Interviewer: The target is a predicted thioesterase from Corynebacterium: MSDQSSNIHLHEVPLRWGDFDRYGHIMNARYVEIAQEARVEFADEYFEKRGHEFAVFVRHIECDFLRPILPDTKTVVVETQVVEIGNTSFTTRQEIKDRQGRTACVVECVQVAIDMEVERPRSLTQKEVGILTMKPEEPAE

The starting binder is an antibody Fv: VH: EVQLVESGGGLVQPGGSLRLSCAASGFDIINYYMNWVRQAPGKGLEWVSWILALTNSTYYADSVKGRFTISRDNAKNSLSLQMNSLRDEDTAVYYCARNRPPGSRSALDVWGQGTTVTVSS VL: DIQMTQSPSSVSASVGDRVTITCRASQGISKRLAWYQQKPGKAPKFLIYAASSLQSGVPSRFSGSGSGTDFTLTISSLQPEDFATYYCLQYLLYPYTFGGGTKVEIK

How does it sit?

Designer: Every structure and binding outcome here is computed, not measured. H: and L: mark the binder's heavy and light chains, each numbered sequentially; unprefixed residues are the target's. CDR-H2 lies against the strand around V83 and reaches helix residue T133, while H:R100 in CDR-H3 pairs with E84. In the light chain, CDR-L1 faces acidic E62 and D64, and CDR-L3 covers L66 and V106.

Interviewer: Is binding gained or reduced with L:L92I?

Designer: Gained, by a large predicted margin. Both side chains rest against D64, L66 and V106, with a backbone hydrogen bond to R93. Isoleucine branches nearer the backbone and may fit this patch more snugly. L:R32 also no longer sits near the like-charged R93, which may help. This design becomes the parent.

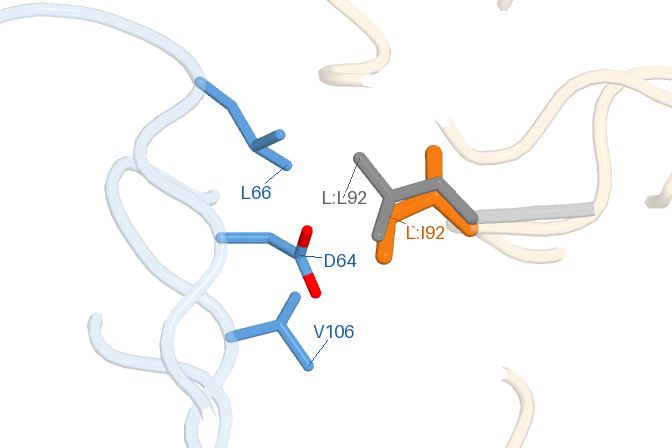
L:L92I beside target D64, L66 and V106, with the old side chain gray, the new one orange and target residues blue. Each close-up shows one of several predicted models, with close polar atoms joined by dashes; the description keeps to bonds found in a majority of the models.

Interviewer: Does H:L52A make it a weaker binder?

Designer: Yes, far weaker in the prediction. This CDR-H2 leucine leans on V83, and with alanine no reliable pose emerges. A lone methyl probably cannot cover that hydrophobic spot.

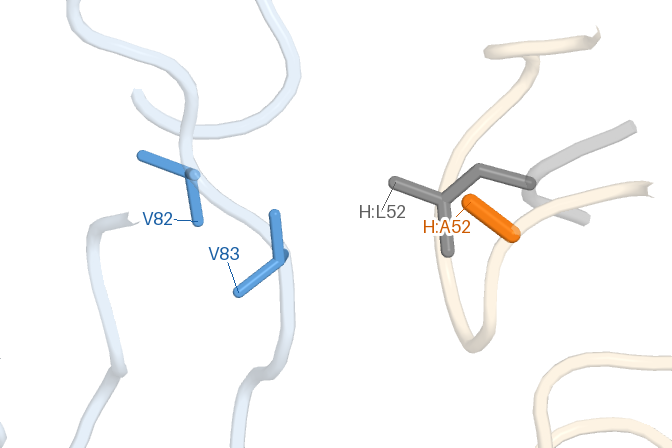
H:L52A with target V82 and V83.

Interviewer: How does H:T55D affect affinity?

Designer: Predicted affinity decreases sharply. The CDR-H2 threonine touches T133 and makes a backbone hydrogen bond to N7; the aspartate design cannot be placed with confidence. Tucking a charge against the target here may cost too much lost hydration.

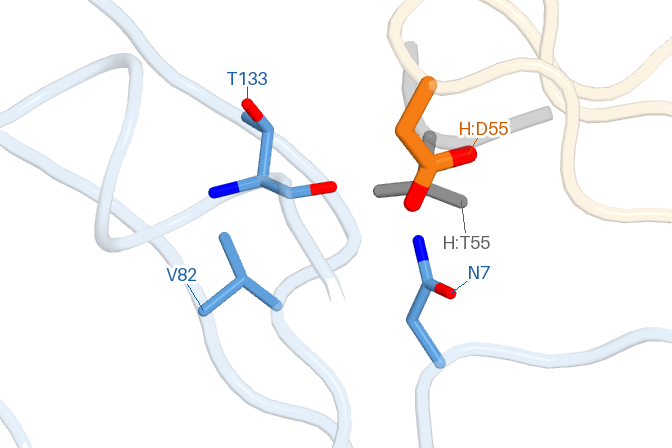
H:T55D laid onto the parent's pose, with target N7, V82 and T133.

Interviewer: Any binding penalty from H:L54F?

Designer: Yes, a predicted penalty. Leucine at this CDR-H2 position nestles among V83, E84, I85 and T133, whereas phenylalanine keeps only I85. H:L52 picks up Q81, but H:P101 loses V83. The broad, rigid ring seems to fit poorly despite being hydrophobic.

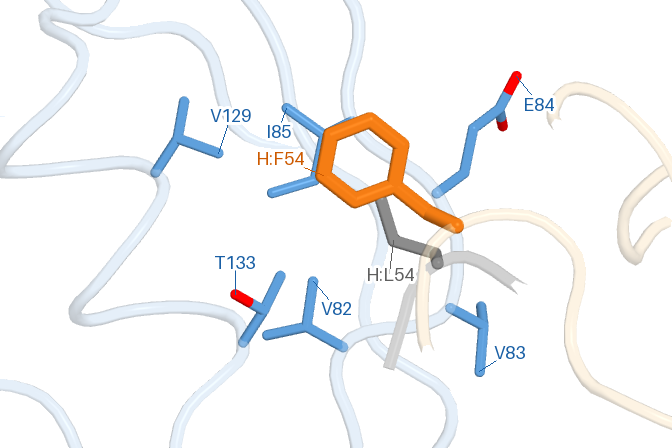
H:L54F with target V82, V83, E84, I85, V129 and T133.

Interviewer: Does H:Y59D leave binding intact?

Designer: No, it severely impairs modelled binding. The CDR-H2 tyrosine lies against Q4, near the target's N-terminus, and aspartate leaves the pose uncertain. Its short reach, its negative charge or both could be responsible.

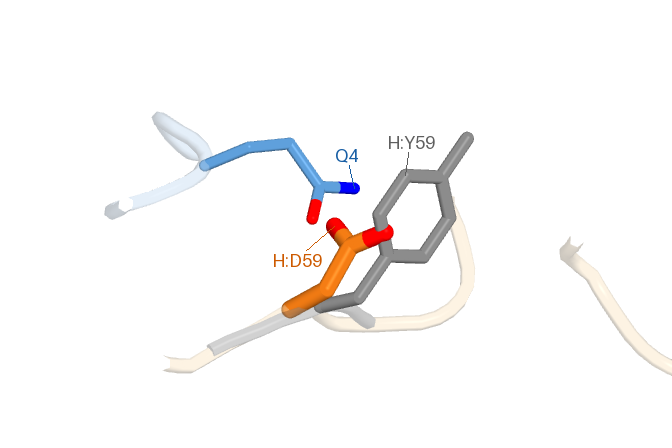
H:Y59D laid onto the parent's pose, with target Q4.

Interviewer: Judge L:R32A: does binding drop?

Designer: Yes, it is predicted to drop steeply. This CDR-L1 arginine forms salt bridges with E62 and D64. Alanine can neither reach nor balance those acids, which likely explains why no convincing complex appears.

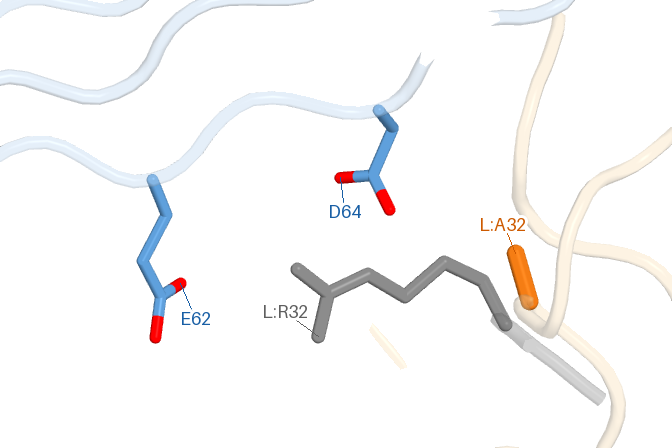
L:R32A laid onto the parent's pose, with target E62 and D64.

Interviewer: Is binding gained or reduced with H:S104N?

Designer: Greatly reduced, in the prediction. The CDR-H3 serine only grazes E62, yet asparagine yields no dependable pose. So light a contact doesn't explain the loss, though room may be limited.

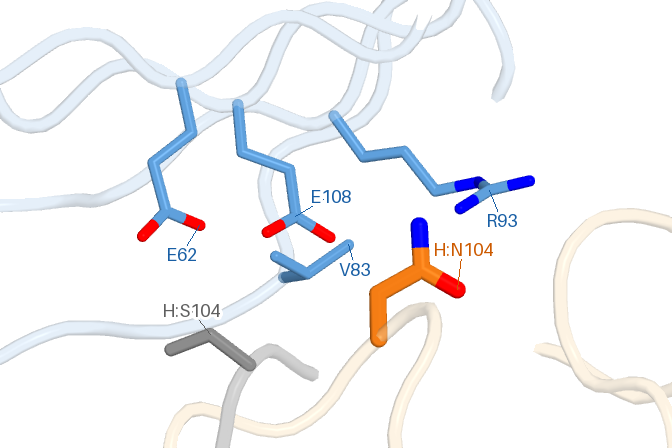
H:S104N laid onto the parent's pose, with target E62, V83, R93 and E108.

Interviewer: Could you tell me whether H:N56S weakens the binder?

Designer: It is predicted to be no weaker, just equivalent. Either residue merely brushes S5, so this CDR-H2 side chain appears to contribute little. The parent keeps asparagine.

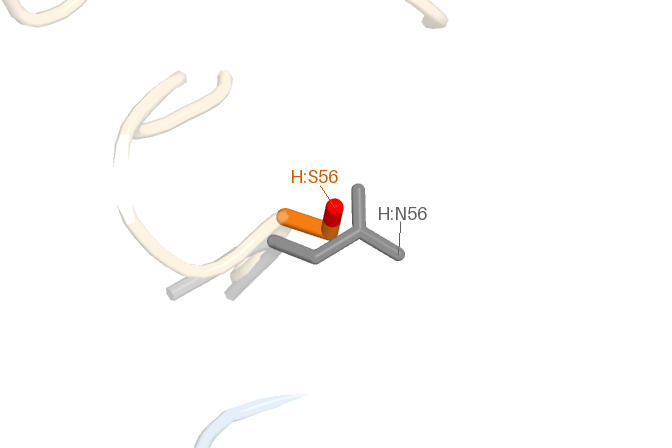
Close-up of H:N56S.

Interviewer: Evaluate the effect of L:Y94S on affinity.

Designer: Computed affinity increases. The CDR-L3 tyrosine lies against R93 and hydrogen-bonds to it, while serine has no lasting target contact. Elsewhere, H:T55 gains a hydrogen bond to Q81 and H:Y59 reaches S2. Removing the ring may let the heavy chain settle better. This design, which retains L:L92I, is the new parent.

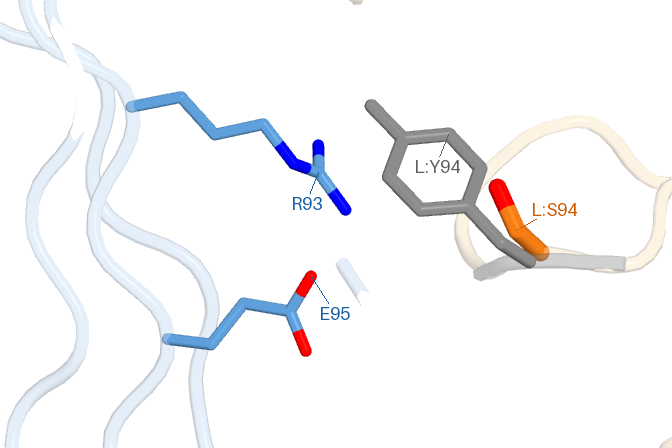
L:Y94S with target R93 and E95.

Interviewer: Any penalty from H:T55S?

Designer: Yes, a large predicted one. Threonine presses against N7 and T133 and hydrogen-bonds to Q81; serine only skims N7 and T133. The H:R100 salt bridge to E84 also goes, along with the contacts of H:Y59 with S2 and H:P101 with V83. Since serine and aspartate both fare badly, threonine's branched shape and methyl probably help seat the loop.

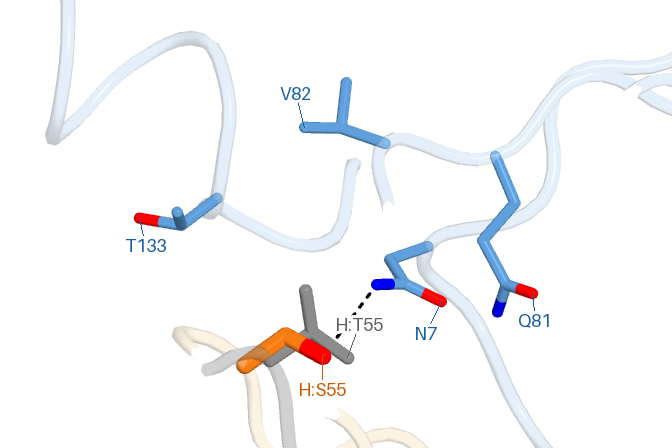
H:T55S with target N7, Q81, V82 and T133.

Interviewer: Does H:G103M leave binding intact?

Designer: Yes, predicted binding is essentially untouched. This CDR-H3 position keeps its backbone hydrogen bond to E108, and methionine adds packing there, while H:T55 loses its bond to Q81. The changes may offset each other. Glycine stays.

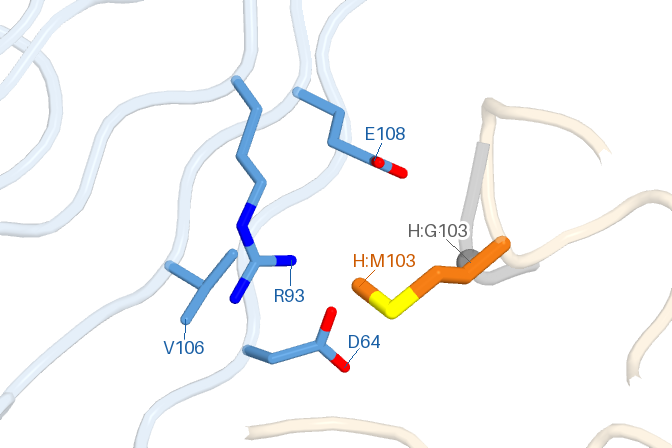
H:G103M with target D64, R93, V106 and E108.

Interviewer: Judge H:N31F: does binding drop?

Designer: Yes, modelled binding drops. The CDR-H1 asparagine rests on E84 and hydrogen-bonds to the backbone of I85. Phenylalanine holds no steady contact, and H:Y59 loses S2. That stretch of backbone seems to need a polar partner, which the ring cannot supply.

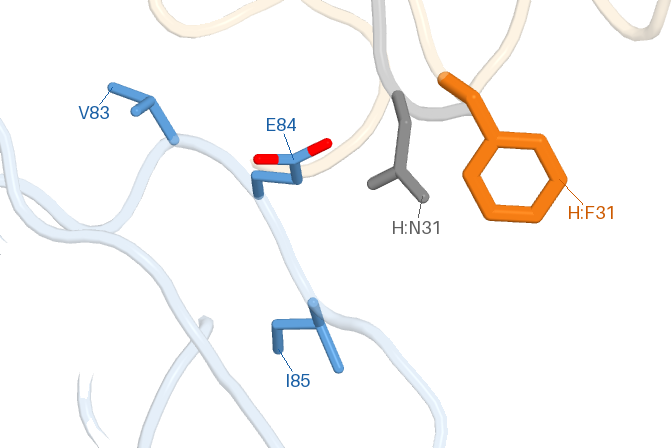
H:N31F with target V83, E84 and I85.

Interviewer: Is binding gained or reduced with H:T58V?

Designer: Neither; it's about unchanged in the prediction. This CDR-H2 threonine hardly meets Q4 and S5, so valine gives up little by losing them. H:T55 switches its hydrogen bond from Q81 to N7, and H:Y59 leaves S2, at no evident cost. The mutation isn't carried forward.

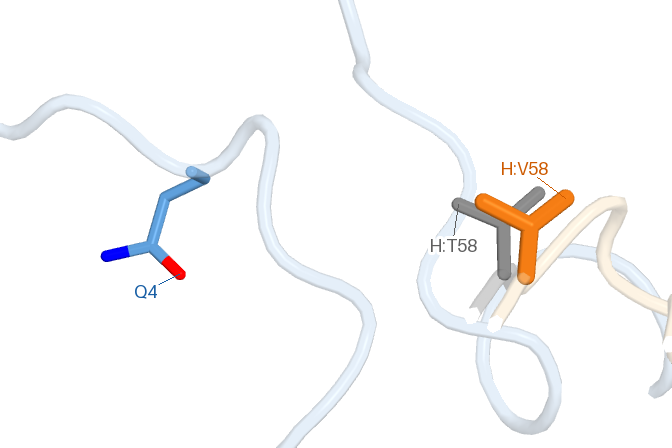
H:T58V with target Q4.

Interviewer: Might H:Y59R make it a weaker binder?

Designer: Not weaker, just equivalent, as computed. Tyrosine's packing against S2 and Q4 gives way to a hydrogen bond from arginine to S5, and H:S57 gains one to the backbone of Q4. The ring therefore looks dispensable: a long side chain with a polar end may serve where short, acidic aspartate does not. The parent keeps tyrosine.

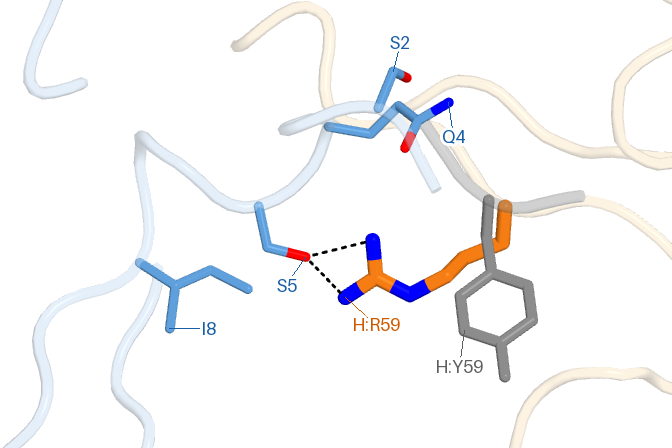
H:Y59R with target S2, Q4, S5 and I8.

Interviewer: What does H:P101K do to affinity?

Designer: Expected affinity decreases greatly. The CDR-H3 proline sits on V83, whereas lysine finds no stable partner. The H:R100 salt bridge to E84 disappears, as do the hydrogen bonds from H:G103 to E108 and H:T55 to Q81. H:R105 now pairs with E95 but also lies against positively charged R93. Proline's rigidity probably holds the loop in shape.

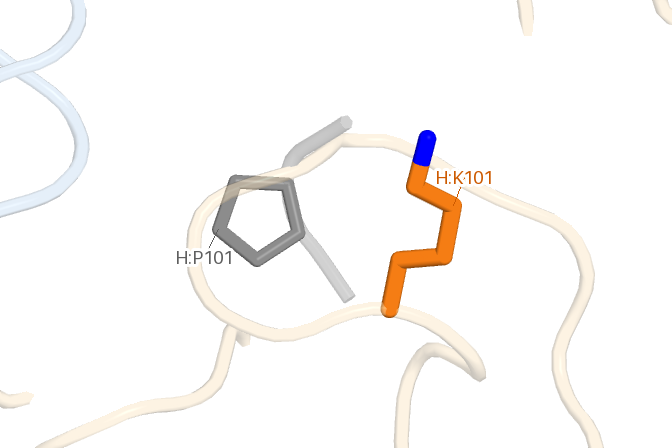
H:P101K, with the parent laid onto the new pose.

Interviewer: Which design comes out best overall?

Designer: The one carrying L:L92I and L:Y94S, with a confident modelled interface and far better predicted binding than the start: VH: EVQLVESGGGLVQPGGSLRLSCAASGFDIINYYMNWVRQAPGKGLEWVSWILALTNSTYYADSVKGRFTISRDNAKNSLSLQMNSLRDEDTAVYYCARNRPPGSRSALDVWGQGTTVTVSS VL: DIQMTQSPSSVSASVGDRVTITCRASQGISKRLAWYQQKPGKAPKFLIYAASSLQSGVPSRFSGSGSGTDFTLTISSLQPEDFATYYCLQYILSPYTFGGGTKVEIK

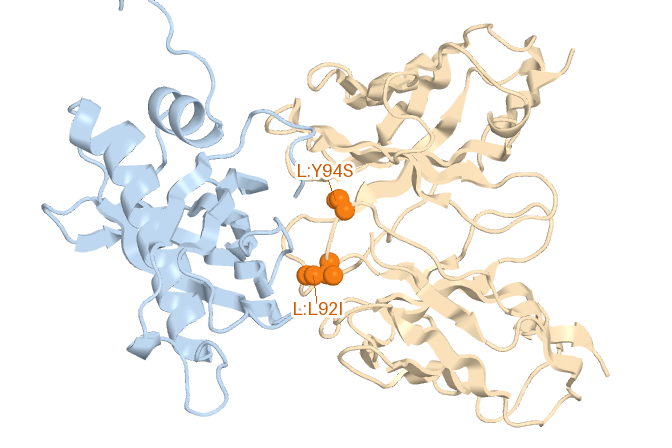
The whole final complex, target pale blue and binder pale orange, with the side chains changed by L:L92I and L:Y94S as orange spheres.

Interviewer: What does this target want from a binder?

Designer: The predictions favor closely fitted hydrophobic side chains around V83, supplied by H:L52, H:L54 and H:P101, with branched H:T55 against N7 and T133. They favor polar partners alongside: H:N31 for the I85 backbone and positive L:R32 for E62 and D64. H:R100 pairs with E84, though no mutation tests it directly. In CDR-L3, they prefer isoleucine at L:92, against L66 and V106, and small serine over tyrosine at L:94.

H:59 accepts tyrosine or arginine, and H:56, H:58 and H:103 tolerate the mutations tried. The predictions argue against aspartate at H:55 or H:59, trimming H:L52, H:T55 or L:R32, phenylalanine at H:31 or H:54, lysine at H:101, and enlarging H:S104 to asparagine.